# Minibinder against a DUF3168 domain-containing protein: edits at the interface

The binder covers a patch made of the target's first helix, the strand that follows it and the loop beyond that strand. The helix offers polar and acidic side chains beside a tyrosine. The strand and loop offer a mostly greasy strip of tyrosine, proline, leucine and phenylalanine, with acidic residues at its far edge. The binder is a 70-residue minibinder that lays its first two helices, and the loop joining them, across this patch.

Every structure and every binding outcome here is computed, not measured, and may be mistaken.

Target, a DUF3168 domain-containing protein: MNASEIIYQTLSQIVDGKAYPLFVPESDSLSVPYLVYTPVSSVPVQTLDGISGDEWVRVQIDIYHSDYDVLLSLYNQAISALQNKISLKVFGTSNQSVDDGLYRMMFECEFWSKNQILPTAP

Starting design, the first current lead: HHFLRHLSDRQLEAFAEAFWFYEHGYAGGARLFRRYLRFMARYARSARLQRFLRRNPELRRAFDAFLADQ

Folding the sequences together gives this model.
């Protein structure tokens, strides 16, 4: 399962299916909660037999809500869900801000996943 | 609040990713994909979008069906 599949499957329910890859496709009518995830880097594993099908990825996750206590609860749920889903991972430092009138929690997660599969026809 | 004049490759990949989640029955995938469809419909005449859709025939079919139902 690639990094995008892991993140979407793990976190989409926490935000009512509003886990957006890379950008939010609507600018002003978006209801909370929602999150945006952004693959920041990936490093393929090189073995003595060549490049394996695995890579070390880093994904930035931004969670948004209008209520700060709800945002903290969503963040804790996201961390817990990722901890249960991914056996070998590293969490980065969290960052809190206000963005266009919404509270924002940003953090990074690094983990092993399958090399990126283009999400086109099956 | 900047409106993007041109589609980026990353935006096109996000569109295809939303379609992939919709196709595979992920919870919320249909609503997610519809939001990206509405966004991309504003760029229906974009040469970049049309070239991308030629490489992704299943996605093209879904996009064309969405436009027809508007």
């Amino acid at each position: 399962m690639n990094a995008s599949e892991i993140i979407y499957q793990t976190l989409s329910q926490i935000v009512d299916g509003k886990a957006y890859p890379l950008f939010v496709p609507e600018s002003d009518s978006l209801s909370v909660p929602y999150l945006v995830y952004t693959p920041v880097s990936s490093v393929p594993v090189q073995t003595l037999d060549g490049i394996s099908g695995d890579e070390w990825v880093r994904v930035q996750i931004d969670i948004y809500h209008s209520d700060y206590d709800v945002l903290l609860s969503l963040y804790n749920q996201a961390i817990s869900a990722l901890q249960n889903k991914i056996s070998l991972k590293v969490f980065g430092t969290s960052n809190q801000s206000v963005d266009d009138g919404l509270y924002r929690m940003m953090f990074e997660c690094e983990f092993w996943s399958k090399n990126q599969i283009l999400p086109t026809a099956p | 609040h900047h409106f993007l004049r041109h589609l980026s490759d990353r935006q096109l990949e996000a569109f295809a990713e939303a379609f992939w989640f919709y196709e595979h029955g992920y919870a919320g995938g249909a609503r997610l994909f519809r939001r990206y469809l509405r966004f991309m419909a504003r760029y229906a005449r974009s040469a970049r979008l049309q070239r991308f859709l030629r490489r992704n025939p299943e996605l093209r079919r879904a996009f064309d069906a969405f436009l027809a139902d508007q």

In the starting design, helix 1 of the binder reaches target residues S4, E5 and Y8 on the helix and P21, L22 and F23 on the strand and loop. Binder residues Y26 and A27, in the connecting loop, meet Y8. Helix 2 runs over Y20, P21, F23, P25 and E26. Each mutant below is built on the current lead and compared with it.

## 1. Y36→L

Y36 sits on binder helix 2, in the middle of the greasy strip. Its ring packs against target residues Y20, P21, F23 and P25, and its side chain hydrogen-bonds to the backbone of P21 and F23. The edit puts a leucine there.

Carrying Y36→L, the binder is predicted to form a weaker interaction with the target than the current lead does, so the lead stays. The model does not settle on a placement for this mutant, so its new contacts cannot be read. A likely reason is that leucine is greasy but has neither the aromatic ring nor the hydroxyl needed to replace what Y36 does.

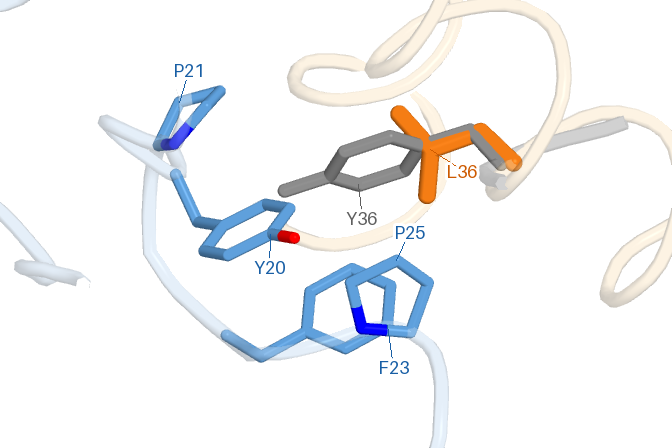
Close-up of Y36→L laid onto the earlier design's pose, with the old side chain gray, the new one orange and target residues Y20, P21, F23 and P25 blue. In every panel, a dashed line is a polar contact in that particular model; the description keeps to bonds found in a majority of the models.

## 2. R35→A

R35 is the neighbor of Y36 on helix 2. It packs on target Y20, hydrogen-bonds to it, and forms a salt bridge with target E26. The edit cuts the side chain back to alanine.

With R35→A, the predicted affinity of the binder for the target rises by a large margin, and the mutant becomes the current lead. A35 keeps only a light packing contact with E26. The contacts do not explain the gain: on paper the edit gives up a hydrogen bond and a salt bridge. Evidently those contacts were not worth much in the prediction.

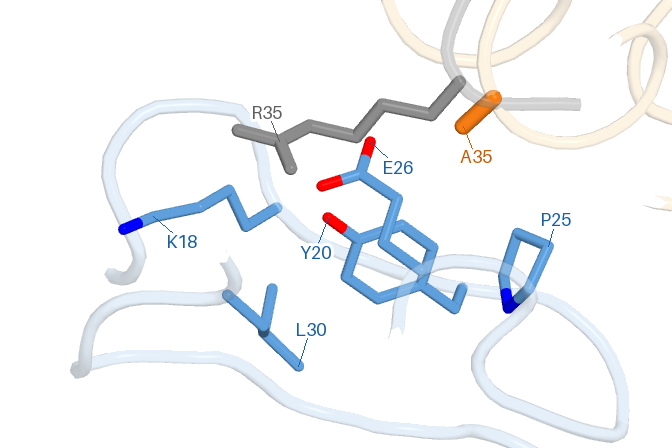
Close-up of R35→A, with target residues K18, Y20, P25, E26 and L30.

## 3. F21→L

F21 lies on helix 1, facing the target's first helix, where it packs on S4, E5 and Y8. The edit exchanges the aromatic ring for a smaller, still greasy leucine.

It seems that F21→L, when placed in the current lead, is unfavorable to binding, as far as the prediction goes. The lead is unchanged. L21 still packs on Y8 but loses S4 and E5, and nearby E17 on the binder loses its hydrogen bonds to target S4 and Y37. The smaller side chain probably fills less of the space beside Y8.

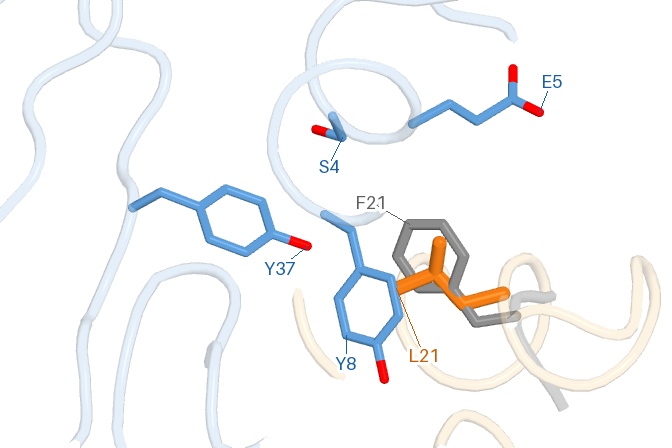
Close-up of F21→L, with target residues S4, E5, Y8 and Y37.

## 4. A14→E

A14 is a small residue on helix 1, set closely against target P21, L22 and F23. The edit brings in glutamate, which is longer and negatively charged.

In the A14→E mutant, recognition of the target is predicted to be far poorer than in the current lead, which is kept. No reliable placement comes out of the model, so there are no new contacts to describe. The likely problem is a bulky charge pushed into a tight, greasy spot.

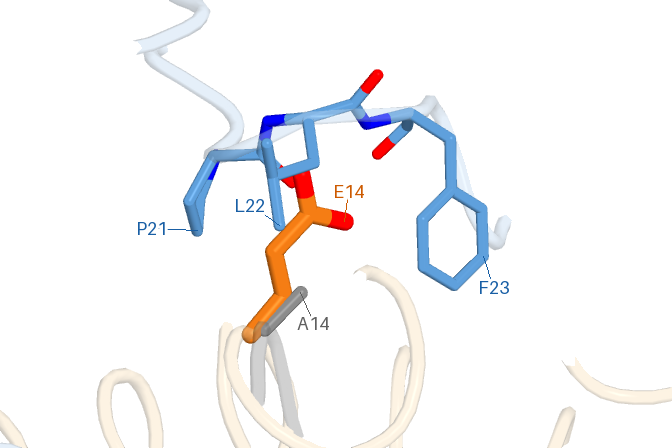
Close-up of A14→E laid onto the earlier design's pose, with target residues P21, L22 and F23.

## 5. R10→K

R10 is near the start of helix 1. It packs on target L22, and its side chain hydrogen-bonds to the backbone of P39. The edit keeps the positive charge but changes the head group.

As for R10→K, the binder is expected to end up binding about as well as before, and the lead is not replaced. K10 still packs on L22 but no longer makes the hydrogen bond to P39. That bond seems to count for little, while the packing and the charge are both preserved.

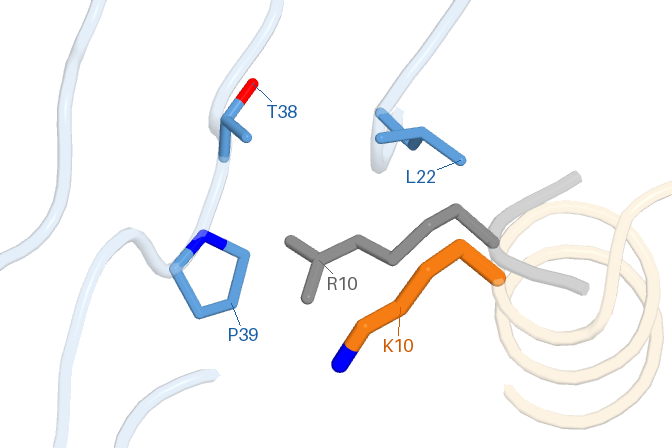
Close-up of R10→K, with target residues L22, T38 and P39.

## 6. D9→E, R10→Y and L32→M

This mutant carries three edits. D9, on helix 1, has no steady contact with the target. R10 packs on L22 and hydrogen-bonds to the backbone of P39. L32, on helix 2, packs on target Y8, Y20 and P21.

Carrying all three, the binder is predicted to form a much weaker interaction with the target than the current lead does. The lead stands. Y10 still packs on L22, without the hydrogen bond, and M32 touches the same three residues as L32 did. Binder A35 loses its contact with E26. These changes look too small to explain so large a drop, and the trial cannot say which edit is responsible.

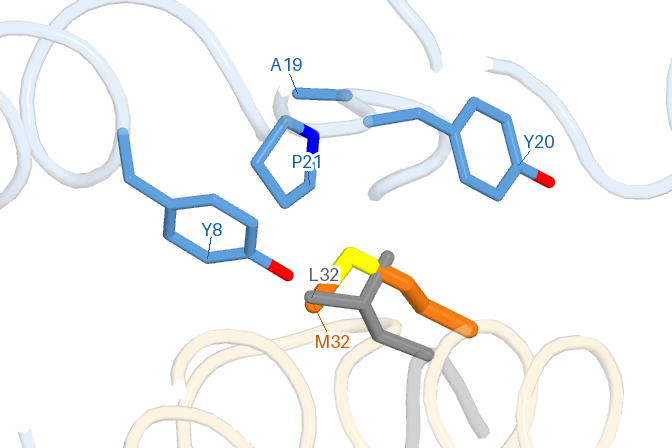
Close-up of L32→M, with target residues Y8, A19, Y20 and P21.

## 7. E17→S

E17, on helix 1, hydrogen-bonds to target S4 and Y37 and packs on S4, P21, Y37 and L118. The edit replaces it with a short, uncharged serine.

With E17→S, the predicted affinity of the binder for the target stays where it was, and the lead is retained. S17 only grazes S4, P21 and Q116, and binder L32 loses its contact with P21. Two hydrogen bonds disappear at no visible cost, so the interface probably does not lean on them.

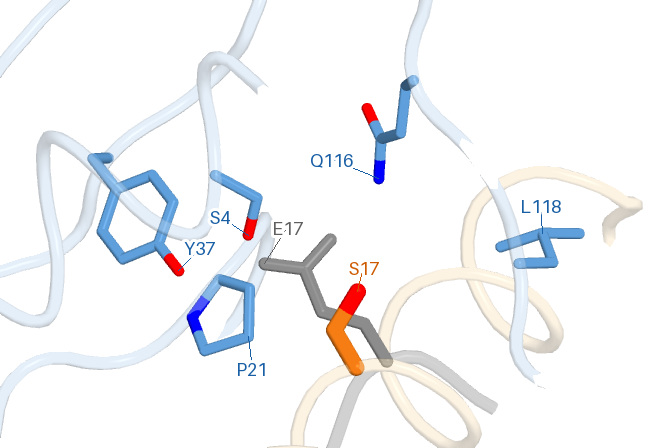
Close-up of E17→S, with target residues S4, P21, Y37, Q116 and L118.

## 8. Y36→H

Y36 is edited again, this time to histidine. The tyrosine still packs on target Y20, P21, F23 and P25 and still hydrogen-bonds to the backbone of P21 and F23. Histidine keeps an aromatic ring, but a smaller and more polar one.

It seems that Y36→H, when placed in the current lead, is highly unfavorable to predicted binding. The lead remains. The model again gives no dependable pose. Leucine lacks the ring and the hydroxyl, and histidine lacks the size and greasiness, so the position probably needs everything tyrosine offers.

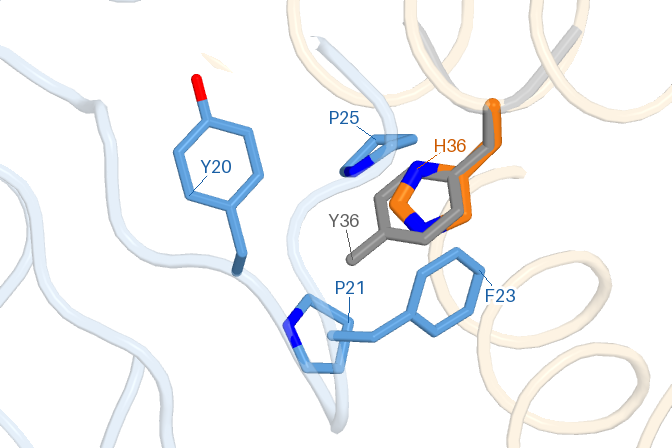
Close-up of Y36→H laid onto the earlier design's pose, with target residues Y20, P21, F23 and P25.

## 9. A14→T, A27→Q and F39→L

Three edits come together here. A14 packs on target P21, L22 and F23. A27, in the connecting loop, hydrogen-bonds to Y8 through its own backbone. F39, on helix 2, packs on F23 and P25.

In this triple mutant, recognition of the target is predicted to be far poorer than in the current lead, which is carried forward unchanged. The pose is too uncertain to give contacts for any of the three. Threonine is larger and more polar than alanine, which may suit the tight spot at 14 badly, but the edits are not separated and the blame cannot be assigned.

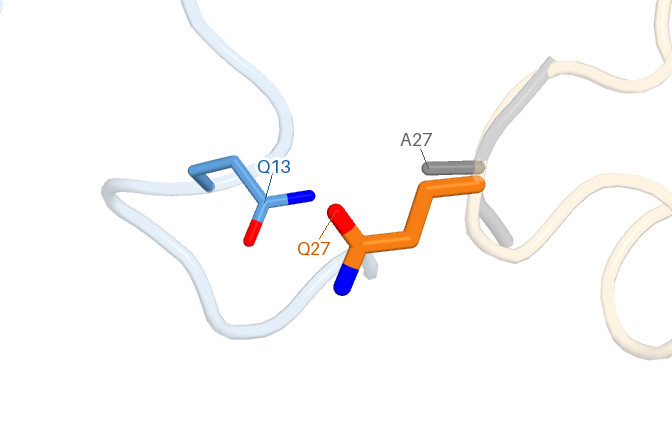
Close-up of A27→Q laid onto the earlier design's pose, with target residue Q13.

## 10. R10→H, A35→R and R55→Q

R10 packs on L22 and hydrogen-bonds to the backbone of P39. A35 packs on E26, and its edit restores the arginine of the starting design. R55, on helix 3, has no steady contact with the target.

As for this combination, the binder is expected to end up binding far worse, and the lead holds. H10 still packs on L22. R35 packs on Y20 and hydrogen-bonds to it, binder Y26 gains a contact with E5, and L32 loses P21. The drop agrees with the large gain predicted when R35 was removed, though the other two edits may contribute.

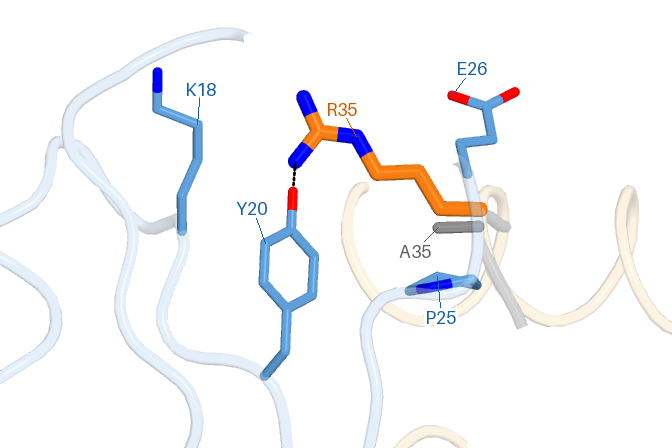
Close-up of A35→R, with target residues K18, Y20, P25 and E26.

## 11. Y26→K, G29→E and R31→D

All three edits fall around the turn into helix 2. Y26 packs on target Y8 and hydrogen-bonds to E5. G29 lies lightly against Y8. The side chain of R31 hydrogen-bonds to the backbone of D16.

Carrying these edits, the binder is predicted to form a far weaker interaction with the target than the current lead does, so the lead is unchanged. No trustworthy pose emerges. Losing the aromatic ring beside Y8 is one plausible cause, and placing a negative charge near D16 is another. The trial does not separate them.

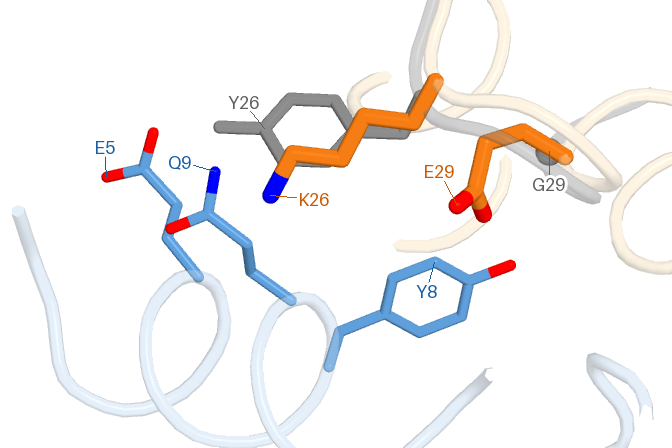
Close-up of Y26→K and G29→E laid onto the earlier design's pose, with target residues E5, Y8 and Q9.

## 12. E13→K, R31→M and Y36→H

E13, on helix 1, brushes target L118 and P119. R31 hydrogen-bonds to the backbone of D16. Y36 holds the greasy strip as before, and its histidine edit returns here with two companions.

With these three edits, the predicted affinity of the binder for the target falls steeply, and the lead is kept. The model is unsure of the pose, so the new contacts stay unknown. Y36→H alone already brings a large predicted loss, which may be enough to account for this one. What E13→K and R31→M add is unclear.

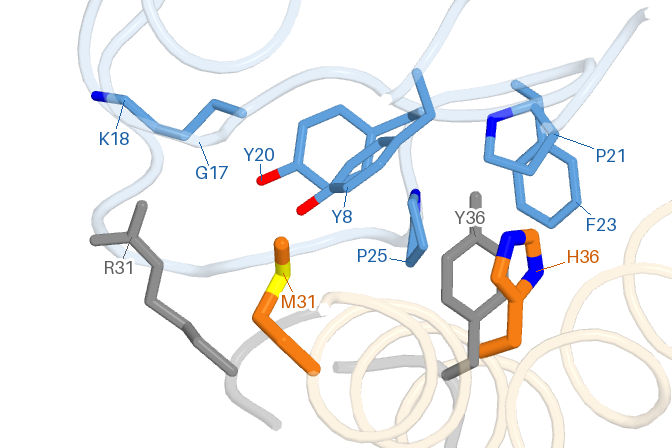
Close-up of Y36→H and R31→M, with target residues Y8, G17, K18, Y20, P21, F23 and P25.

## 13. W20→R, F21→L and A35→K

W20, on helix 1, packs on target E5. F21 packs on S4, E5 and Y8. A35 packs on E26. The edits put positive charges at 20 and 35 and a leucine at 21.

It seems that this set, when placed in the current lead, is favorable to predicted binding, and the triple mutant becomes the new lead. R20 packs on E5, L21 on E5 and Y8. K35 packs on E26, hydrogen-bonds to Y20 and forms a salt bridge with D28. R10 now hydrogen-bonds to T38 and to the backbone of L22. F21→L alone is predicted to hurt this same background, so the gain probably comes from R20, K35 or both, whose positive charges suit the acidic residues nearby.

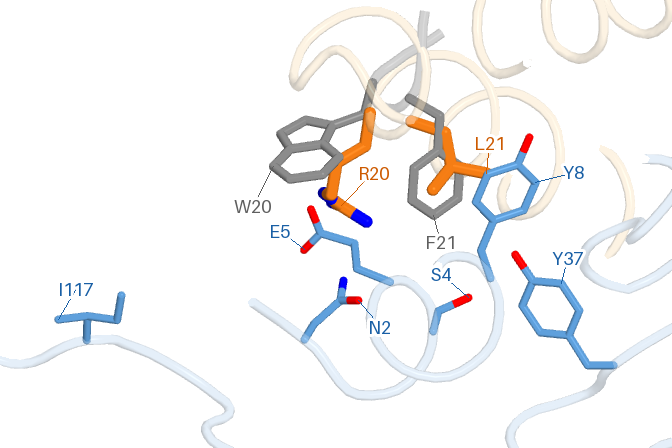
Close-up of F21→L and W20→R, with target residues N2, S4, E5, Y8, Y37 and I117.

## 14. K35→R

K35 hydrogen-bonds to target Y20, packs on E26 and forms a salt bridge with D28. The edit swaps one positive side chain for another.

In the K35→R mutant, recognition of the target is predicted to be poorer than in the current lead, which stays in place. R35 packs on Y20 but loses the contacts with E26 and D28, and binder R38 loses its salt bridge with E26. Positive charge alone is evidently not enough here; the loss of the D28 salt bridge may be part of the reason.

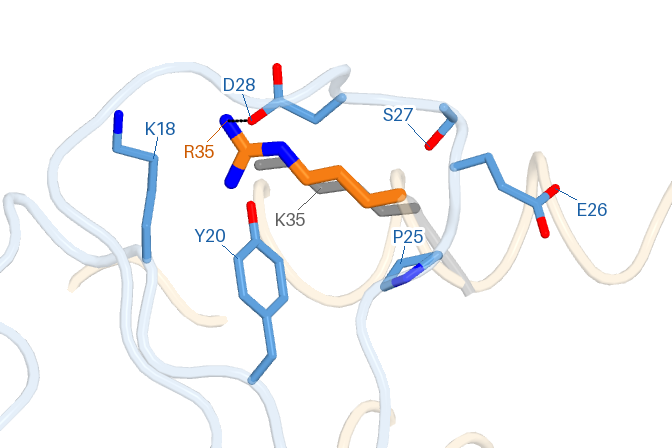
Close-up of K35→R, with target residues K18, Y20, P25, E26, S27 and D28.

## 15. L12→R, K35→R and F39→Y

L12, on helix 1, has no steady contact with the target. K35 makes its contacts with Y20, E26 and D28. F39 packs on F23 and P25, and tyrosine would add a hydroxyl to its ring.

As for this trio, the binder is expected to end up binding far worse, and the lead is not replaced. R35 packs on Y20 and E26 and forms a salt bridge with E26 instead of D28. Y39 packs just as F39 did. Since K35→R alone is also predicted to hurt, it probably contributes, but the contacts do not show why the drop is so much larger.

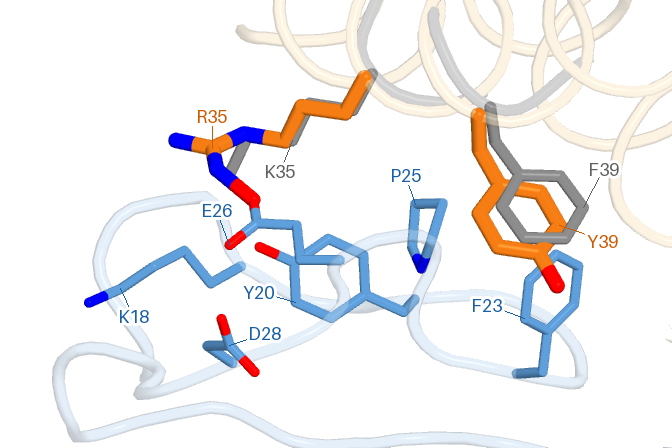
Close-up of K35→R and F39→Y, with target residues K18, Y20, F23, P25, E26 and D28.

## 16. F39→Y

Here the edit at 39 is made alone. F39, on helix 2, packs on target F23 and P25.

Carrying F39→Y, the binder is predicted to form an interaction with the target that matches that of the current lead, so the lead remains. Y39 packs on the same two residues, while R38 loses its salt bridge with E26. The aromatic ring is probably what matters, and the hydroxyl neither helps nor harms.

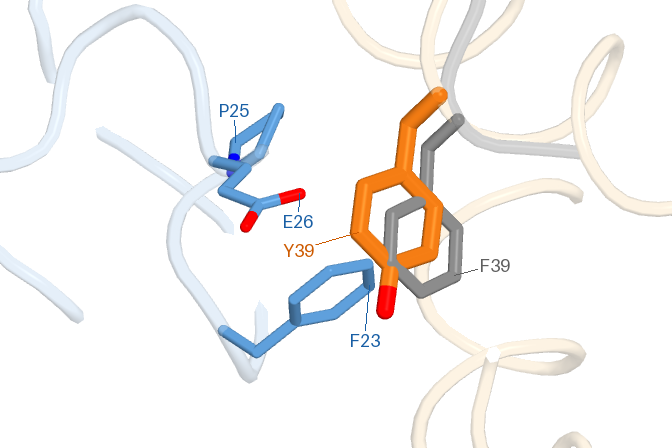
Close-up of F39→Y, with target residues F23, P25 and E26.

## 17. E17→S, F39→Y and N56→Q

E17 now hydrogen-bonds to S4 and packs on S4 and P21. F39 packs on F23 and P25. N56, in a loop, has no steady contact with the target.

With these edits, the predicted affinity of the binder for the target stays about where it was, and the lead is unchanged. S17 keeps P21 but loses S4, Y39 packs as F39 did, and binder E13 loses L22. This fits the earlier results, in which E17→S and F39→Y are each neutral alone.

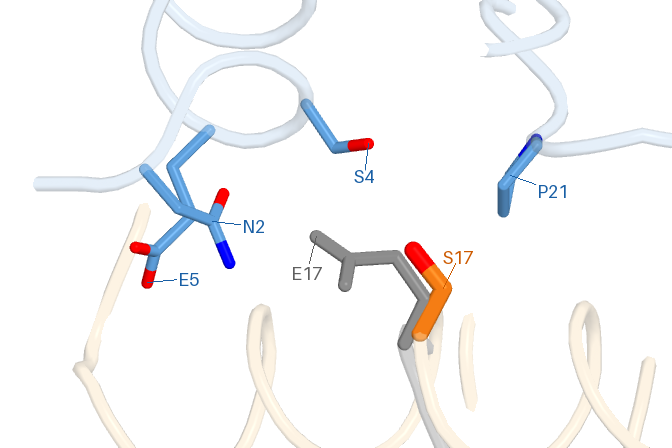
Close-up of E17→S, with target residues N2, S4, E5 and P21.

## 18. L21→A

L21 packs on target E5 and Y8. The edit trims it to alanine, leaving very little side chain.

It seems that L21→A, when placed in the current lead, is strongly unfavorable to predicted binding, and the lead is kept. The model cannot place this mutant with confidence. Alanine is probably too small to fill the space beside Y8, in line with the milder loss predicted for F21→L.

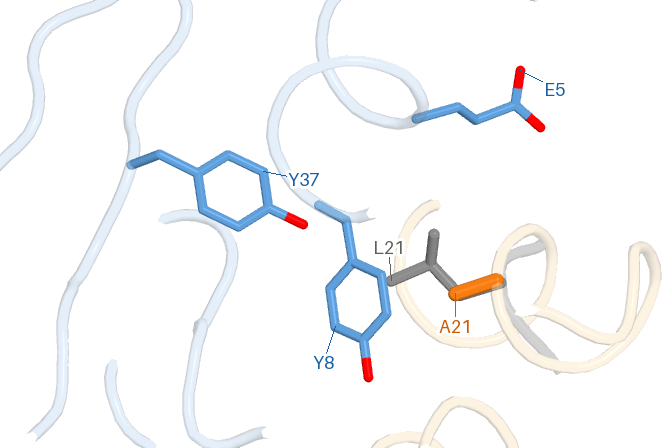
Close-up of L21→A, with target residues E5, Y8 and Y37.

## 19. Q11→E

Q11, on helix 1, packs on target F23. The edit keeps nearly the same shape and adds a negative charge.

In the Q11→E mutant, recognition of the target is predicted to be equal to that of the current lead, which stands. E11 packs on F23 as Q11 did, so the added charge seems to make no difference here.

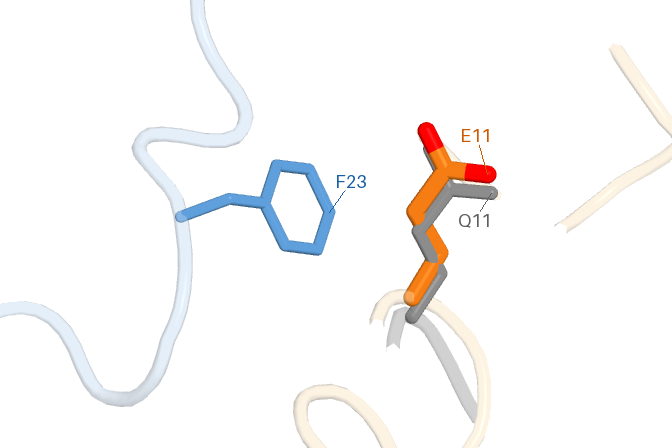
Close-up of Q11→E, with target residue F23.

## The final lead

The best design overall is the triple mutant of trial 13. Relative to the starting design it carries W20→R, F21→L and R35→K, and it is predicted to bind far better.

Final design: HHFLRHLSDRQLEAFAEAFRLYEHGYAGGARLFRKYLRFMARYARSARLQRFLRRNPELRRAFDAFLADQ

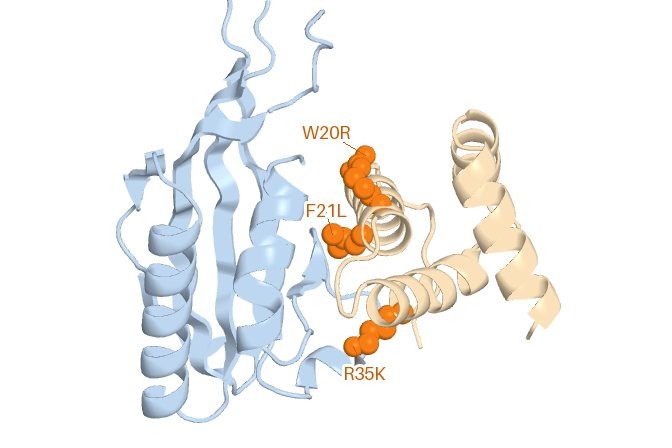
The whole final complex, with the target in pale blue, the binder in pale orange and the side chains that differ from the start as orange spheres.

## What this target wants from a binder

The predictions favor a tyrosine at position 36, packed into the strip formed by Y20, P21, F23 and P25 and hydrogen-bonded to the backbone there. Neither leucine nor histidine replaces it. Position 39, beside it, accepts phenylalanine or tyrosine equally; leucine appears only in a failing group, so its own effect is unknown.

Position 14 favors a small residue. Glutamate there is predicted to be very costly, and threonine is in doubt. Position 21 needs a sizeable greasy side chain against Y8: alanine is too small, and phenylalanine did better than leucine in the one direct comparison, although the final lead carries leucine.

Position 35 is the most telling. Arginine is disfavored each time it appears, despite the contacts it makes. Alanine is much better than arginine, and lysine, facing E26 and D28, also beats it. Lysine arrives together with R20, so its advantage over alanine, like the value of R20 near E5, is likely but not isolated.

Positions 10, 11 and 17 are forgiving: lysine at 10, glutamate at 11 and serine at 17 all leave the prediction unchanged. The turn around Y26, G29 and R31 is tested only in groups that fail, so leaving it alone is the cautious choice.

The broader lesson is that counting hydrogen bonds and salt bridges is a poor guide here. The predictions favor filling the greasy strip well, keeping bulk and charge away from position 14, and choosing the positive side chain at the acidic edge with care.